Stepwise substitution of a nanobody against a bacterial deaminase-reductase domain protein

The target was a bacterial bifunctional deaminase-reductase C-terminal domain-containing protein from Eubacteriales.

Target sequence: MCKVILYIAMSLDGYIADRDGGVAWLDGDGSDCGHPGSYPDFIQTVDTVVLGYRTYHQIISELSPENWVYRGLKSYVFTHRKLLSTEEILFTDRSPADLVAELKNSSSGIWVCGGSDIANQLLEAGLIDELFISVIPTILGGGIRLFTAERSMGLMLLSVLHYNGIVEMRYRLKETPDTV

Starting nanobody, numbered sequentially along the chain: QVQLVESGGGSVQAGGSLRLSCAASGQALNANTFGWFRQAPGKEREGVAALSLQFARLYYADSVKGRFTVSLDNAKNTVYLQMNSLKPEDTALYYCAASWGVGSRLLRPEFWSYWGQGTQVTVSA

Predicted structure:
């Protein structure tokens, strides 16, 4: 019923940010700028977004707090900082695995927005149901890897979409447990 | 049919502020990126600011960093450009745009799909 979806972009060589932590490379090749991709349909499937503090801070650094870009979603920001929560933005020092497992009981769909640390903690806990990965037509050669798990995980391909030089891949994680 | 409508332009003295609004409708509501561009007389259209919803990223031209802020009100389907500390060099026709593109090319007008008709901003010395 409730799906936990990692919806995120990476370079062709598997990075979500360059060596300086920058994201200026998140760019299509210009071949089909009119195609909406999967975002309009995807955003209708979730009511909750979870993200790390670094991602949160990047969003708000140039905007007022009253103009939260994901208004209408319940937003959870993982941080050890003591910040005041609002009705829309909840700051928490709980582990991502514990919180997401709890949220699955009350949410219609959960968007894991980033970054790498949050995504990998949820993957290791077996709490990601689907991967929606946009592959950007760029080789970064280094930076922050999306996947840092040291064990293999099997995937089932659900769909592929391409536009503007971007390849969107949708996978479901197989339920095959690790063997001893 | 017009899917992006700008408003809020006008005349202001240097150092003043203006807030531009862009109401989105129709297919523009499905865009994952919104932006502001400007064109001064005799010059090429240039990117000013952009907001990617899909990747939660903001982009600003160097000439406006720290002075201009882009924001979105989802309830009103309206994108804003708050312009502070205006200079005569900011005088231009300002366009709202929408796109499904991402990345640094967001500040290049050839990669954008929907355009408003523009609103004039004039900054006097």
């Amino acid at each position: 019923m409730c799906k936990v979806i990692l919806y995120i972009a990476m370079s062709l060589d598997g990075y979500i940010a360059d060596r300086d932590g920058g994201v200026a490379w998140l760019d299509g090749d210009g071949s089909d700028c009119g195609h909406p991709g999967s975002y309009p349909d995807f955003i209708q499937t979730v009511d909750t977004v979870v993200l790390g503090y670094r991602t949160y801070h990047q969003i708000i650094s140039e905007l007022s707090p009253e103009n939260w870009v994901y208004r209408g979603l319940k937003s959870y920001v993982f941080t050890h900082r003591k910040l005041l929560s609002t009705e829309e933005i909840l700051f928490t020092d709980r582990s991502p695995a514990d919180l997401v497992a709890e949220l699955k009981n009350s949410s219609s769909g959960i968007w894991v927005c980033g970054g790498s640390d949050i995504a990998n903690q949820l993957l290791e806990a077996g709490l990601i149901d689907e991967l929606f990965i946009s592959v950007i037509p760029t080789i970064l050669g280094g930076g922050i890897r999306l996947f840092t798990a040291e064990r293999s995980m099997g995937l089932m391909l659900l769909s592929v979409l391409h536009y503007n030089g971007i390849v969107e891949m949708r996978y479901r994680l197989k339920e095959t447990p690790d063997t001893v | 049919q017009v899917q992006l409508v700008e408003s809020g332009g006008g005349s202001v003295q240097a150092g003043g502020s203006l807030r531009l609004s862009c109401a989105a409708s129709g297919q523009a509501l499905n865009a994952n990126t919104f932006g502001w561009f400007r064109q001064a007389p005799g010059k090429e259209r240039e990117g000013v600011a952009a907001l990617s919803l899909q990747f939660a990223r903001l982009y600003y031209a160097d000439s406006v960093k720290g002075r201009f802020t882009v924001s979105l009100d989802n309830a009103k389907n309206t994108v804003y450009l708050q312009m502070n500390s205006l200079k005569p060099e900011d005088t231009a026709l300002y366009y709202c745009a929408a796109s499904w593109g991402v990345g640094s090319r967001l500040l290049r007008p050839e990669f954008w799909s929907y355009w408003g008709q523009g609103t004039q901003v004039t900054v006097s010395a």

All structures were predicted, and every binding outcome was computed from them rather than measured.

Trial 1. The substitutions Q54->P in CDR2 and W100->Y and V102->A in CDR3 left predicted binding unchanged. Originally, Q54 hydrogen-bonded to target Y7, W100 lay against target G34, H35 and P36, and V102 met target L26 and D27. The variant could not be placed reliably, and the starting nanobody remained the working design.

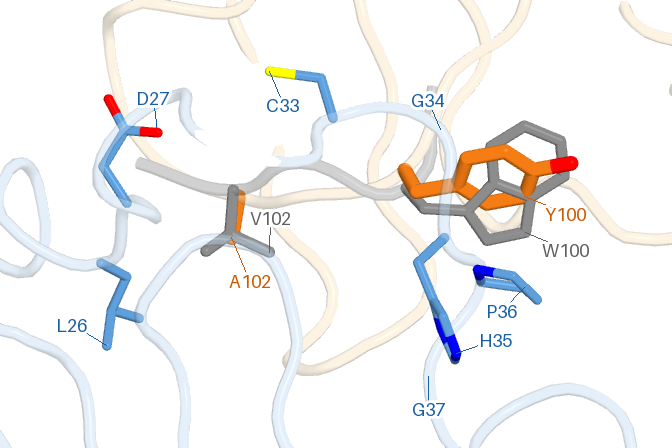
W100->Y and V102->A near target L26, D27 and P36, with old side chains gray, new ones orange and target residues blue. Throughout, dashed lines are the polar contacts of just the one model drawn; the text goes by what most predictions agree on, which may be fewer bonds.

Trial 2. With N30->F in CDR1 and S99->F in CDR3, computed binding stayed level. N30 had rested on target P40, while S99 grazed target C33. The two aromatic rings, whose placement was uncertain, offered no net benefit and were not kept.

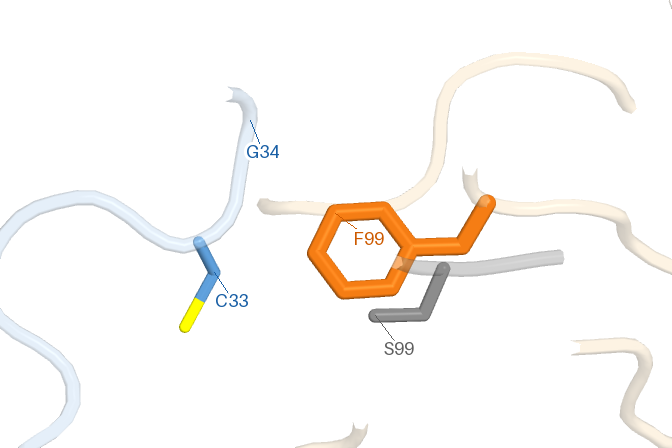
S99->F beside target C33 and G34.

Trial 3. Y59->W in CDR2 and G103->L in CDR3 made no appreciable difference to predicted binding. Position 59 lost its faint contact, and position 103 lost a backbone hydrogen bond with target L26. New packing of R57 on target L26 and V102 on target I166 may have compensated. The working design stood.

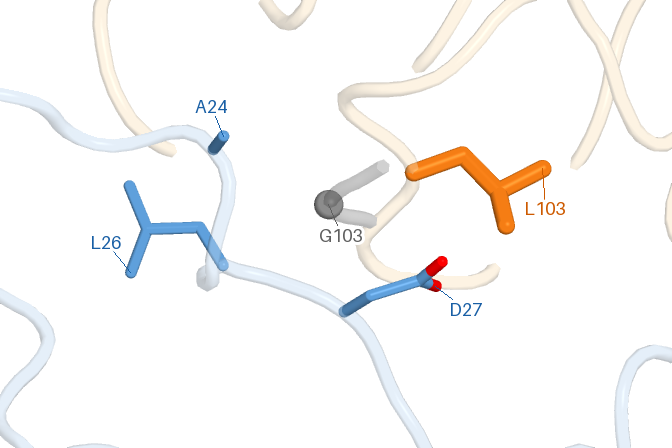
G103->L near target A24, L26 and D27.

Trial 4. The CDR3 pair S99->A and G101->R came out behind in the prediction and was dropped. Both original residues had brushed target C33, and G101 also approached target N164. Arginine may have crowded the loop, although the variant's position was too uncertain to confirm this.

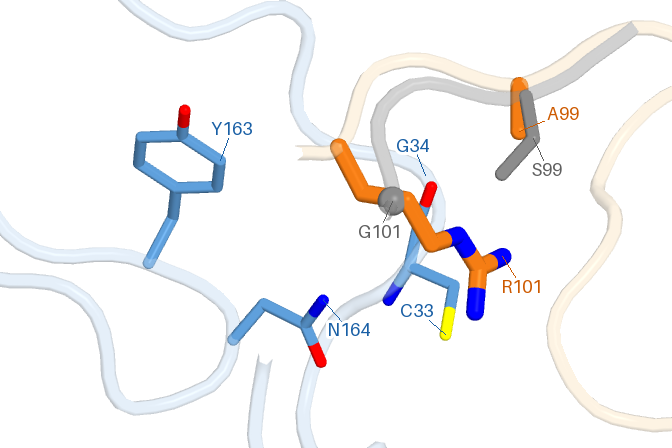
G101->R and S99->A laid onto the earlier design's pose, near target C33, Y163 and N164.

Trial 5. Predicted binding was reduced by L51->S and F55->M in CDR2, and neither was kept. L51 had lightly touched target V69, and F55 had sat against target A9 and L26. No dependable arrangement emerged, but a poorer fit to these nonpolar residues was a plausible cause.

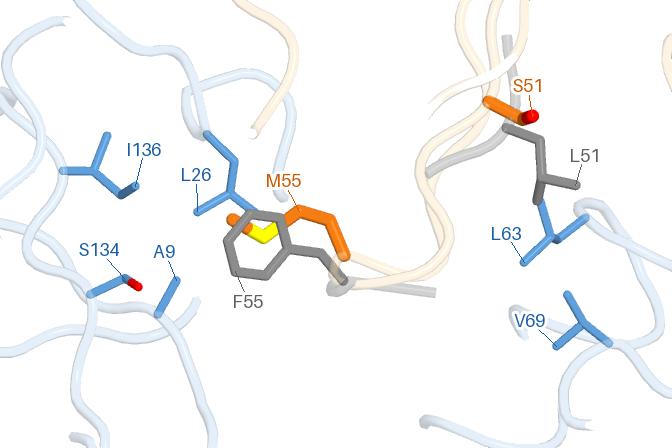
F55->M and L51->S with target A9, L26 and V69.

Trial 6. Combining R57->K in CDR2 with G103->N in CDR3 left computed binding about the same, so the working design stood. R57 had contacted target V23, and G103 had bonded to the backbone of target L26. Lysine preserved the positive charge, but the model could not establish whether either contact survived.

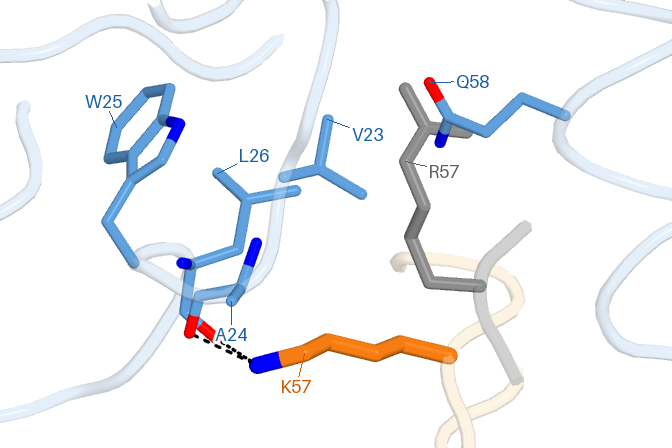
R57->K near target V23, L26 and Q58.

Trial 7. N32->L in CDR1 and R57->A in CDR2 improved predicted binding, and this variant became the working design. Position 32 left target Y39, and A57 only skimmed target V23 and L63. The nanobody shifted, bringing Y59 against target A24 and giving L106 a backbone hydrogen bond to target D27, while A56 left target Y70. The gain may therefore have come from repositioning, since neither new side chain made much contact.

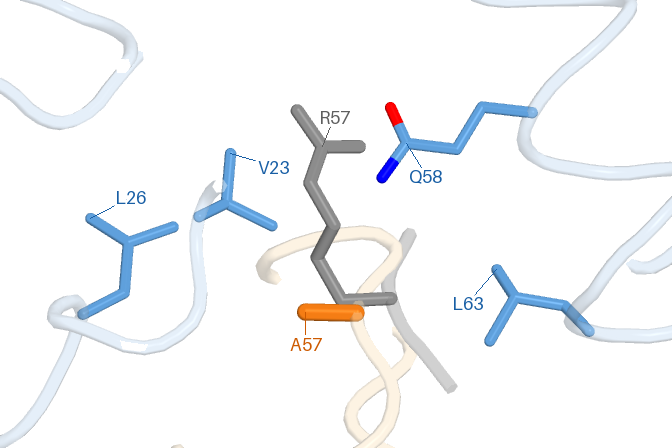
R57->A with target V23, L26 and L63.

Trial 8. After A31->W in CDR1, F55->K in CDR2 and S104->K in CDR3, predicted binding was far weaker, and the variant was discarded. A31 had fitted against target Y39 and P40, F55 had covered target A9 and L26, and S104 had hydrogen-bonded to target D27. Burying lysine in the nonpolar site of F55 would probably be costly, but without a trustworthy structure or separate variants, no single substitution could be blamed.

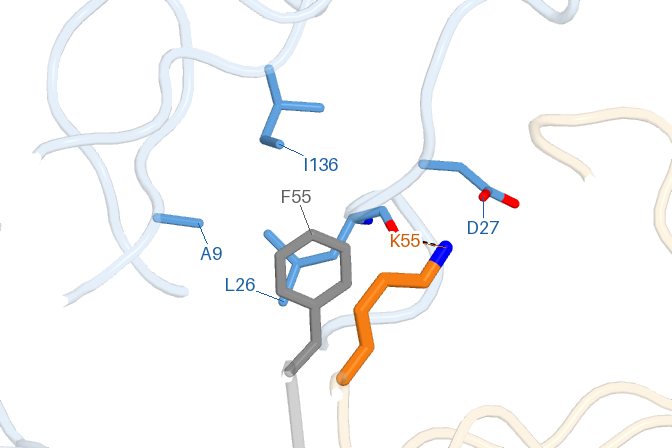
F55->K among target A9, L26 and I136.

Trial 9. Computed binding went down with G101->N and G103->R in CDR3, so both glycines stayed. G101 had lightly contacted target P36 and Y163, and G103 had skirted target L26 to G28. The new geometry was unresolved. As in trial 4, the loss accompanied replacement of G101, suggesting a need for glycine's small size or flexibility there.

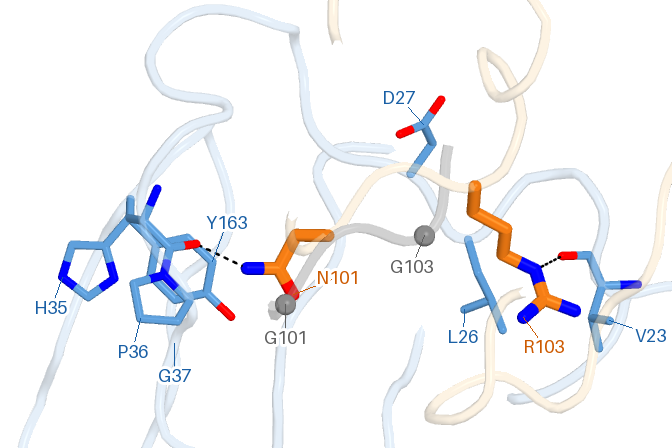
G103->R and G101->N near target L26, D27, P36 and Y163.

Trial 10. F55->W in CDR2 with G103->N in CDR3 came out even in the prediction and was not adopted. Tryptophan retained the contacts with target A9 and L26, so the site appeared to accept a larger aromatic ring. At target D27, S104 gained packing while L106 lost its hydrogen bond.

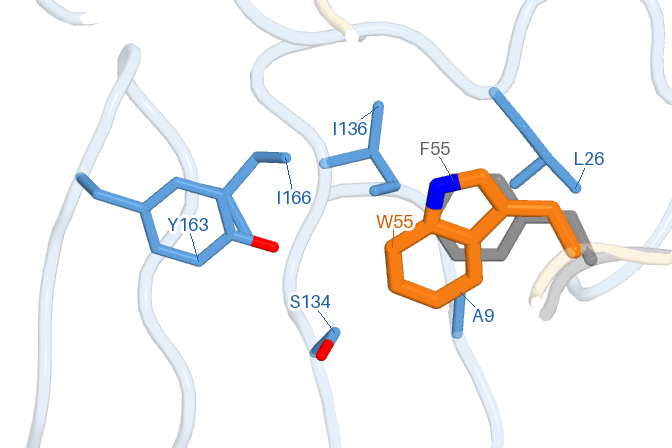
F55->W among target A9, L26, I136 and I166.

Trial 11. Predicted binding was unchanged by L53->F in CDR2 and F111->Y in CDR3. The larger F53 made fuller contact with target V69, and Y111 lay on target G30 and C33 as phenylalanine had. Framework L72 reached target N67, but L106 lost its bond to target D27, perhaps cancelling the gains. Neither substitution was retained.

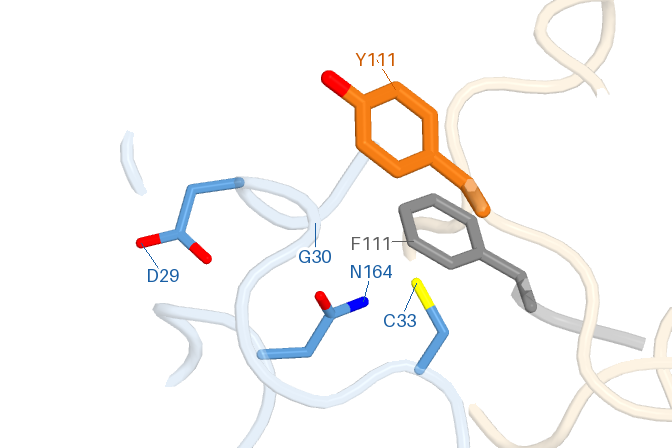
F111->Y beside target G30 and C33.

Trial 12. With Q54->P in CDR2 and F111->A in CDR3, computed binding held steady, and the working design stood. Proline still met target Y39, while alanine kept target C33 but lost target G30. Added contacts, including F55 with target Y7 and I8, may have balanced losses such as framework N74 with target R71. Neither original side chain appeared essential.

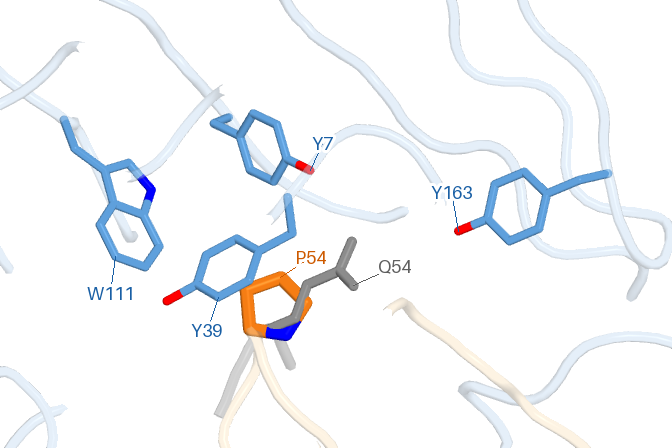
Q54->P near target Y7 and Y39.

Trial 13. The variant carrying L53->I in CDR2 and V102->A in CDR3 was predicted to bind more tightly and became the working design. I53 made only light contact with target V69 and Y70. Whereas V102 had grazed target C33, A102 formed a hydrogen bond between its backbone and that of target G28, possibly because a smaller side chain let the loop settle closer. Framework D73 and A75 also reached target N67, although L106 lost its bond to target D27.

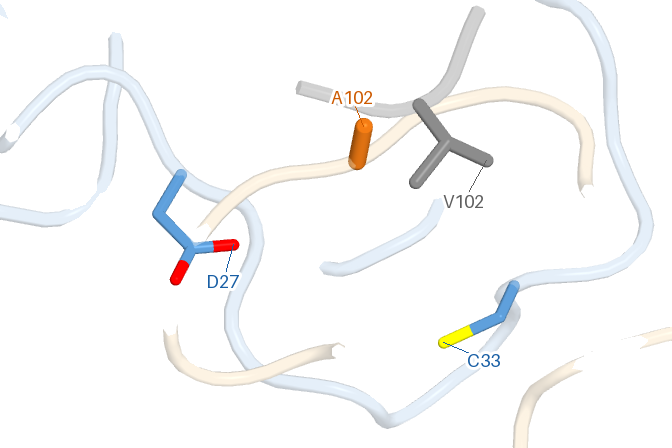
V102->A near target D27 and C33.

Trial 14. S99->N and S104->G in CDR3 came out ahead in the prediction and were carried forward. Asparagine kept the hydrogen bond to the backbone of target C33 and added packing there. Glycine gave up serine's side-chain bond to target D27 but preserved the backbone one, suggesting that the hydroxyl was dispensable. Elsewhere, F55 gained target I136 and L106 met target D27, while W100 left target H35 and A102 lost its bond to target G28.

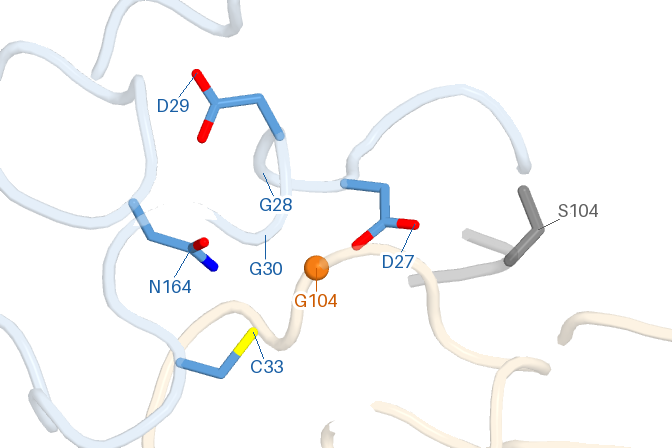
S104->G near target D27 and G28, with the earlier binder laid onto the variant's pose.

Trial 15. With F55->L in CDR2 and G103->P in CDR3, the nanobody was predicted to bind more weakly, and both were rejected. Leucine retained target L26 but no longer reached target A9 or I136. Proline, which lacks a backbone NH, lost the hydrogen bond to target N164, and neighboring G104 lost its bond to target D27. Either the reduced nonpolar contact or the stiffer loop could have explained the decline.

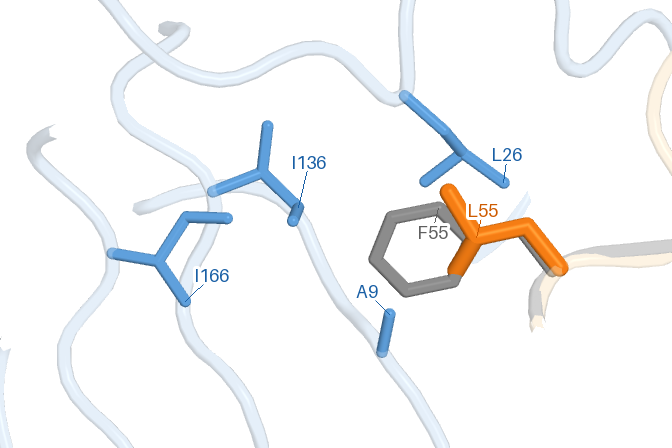
F55->L among target A9, L26, I136 and I166.

Trial 16. Computed binding went up with Q54->A and L58->T in CDR2 and R105->G in CDR3, and all three entered the working design. A54 still met target Y39, and G105 kept the backbone bond to target D27. T58 only brushed target E62 and L63, where leucine had packed. The smaller side chains may have let CDR2 seat better, since I53 gained target Y39 and F55 gained target I166, although CDR3 lost some packing on target D27, C33 and G34.

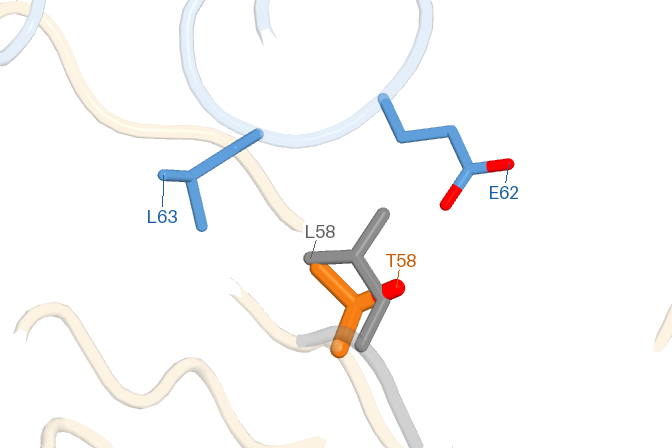
L58->T beside target E62 and L63.

Trial 17. F34->Y in CDR1 and W112->Y in CDR3 left predicted binding unchanged and were not kept. Neither position touched the target consistently, before or after. Indirect changes brought no net benefit: L32 met target P36 and P40, A102 bonded to the backbone of target H35, and A31 left target P40.

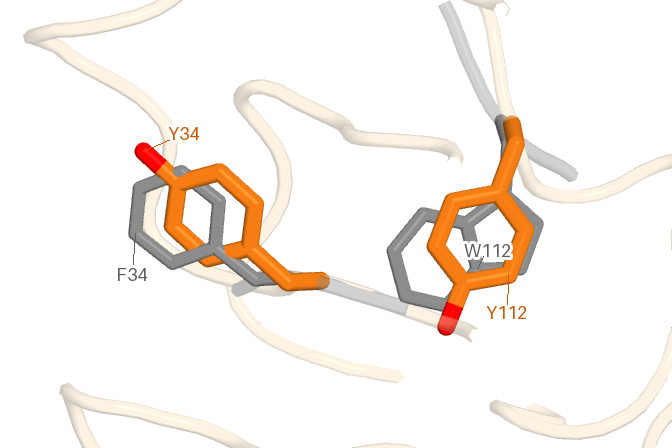
F34->Y and W112->Y, with no target residue near enough to draw.

The best design was that of trial 16, with far stronger predicted binding than the start and a confidently modelled interface. It carried N32->L, L53->I, Q54->A, R57->A, L58->T, S99->N, V102->A, S104->G and R105->G.

Final sequence: QVQLVESGGGSVQAGGSLRLSCAASGQALNALTFGWFRQAPGKEREGVAALSIAFAATYYADSVKGRFTVSLDNAKNTVYLQMNSLKPEDTALYYCAANWGAGGGLLRPEFWSYWGQGTQVTVSA

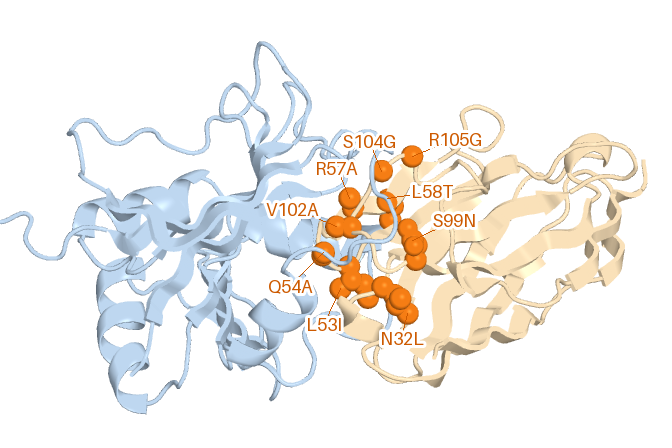
The final complex, with the target pale blue, the nanobody pale orange and side chains that differ from the start as orange spheres.

Against this target, the predictions favored an aromatic residue at binder position 55, where phenylalanine covered the nonpolar patch of target A9, L26, I136 and I166 and tryptophan was tolerated. Around it, compact nonpolar side chains suited the surface: I53 and A54 on target Y39, A31 on target P40 and L51 on target L63. Y59 supplied both a ring against target A24 and L26 and a hydrogen bond to the latter's backbone.

In CDR3, the predictions favored small residues from 101 to 105, with the backbones of G104 and G105 bonding to target D27. Polar N99 bonded to the backbone of target C33, W100 covered target P36, and the more replaceable F111 lay on target G30 and C33. The framework also took part, through a salt bridge from R19 to target E66 and contacts from S71 through A75 along the target's L63 to R71 stretch.

The changes to avoid were lysine, methionine or leucine at binder position 55, replacement of G101, and possibly proline or arginine at 103. Because every trial combined substitutions, these preferences remained inferences about the individual positions.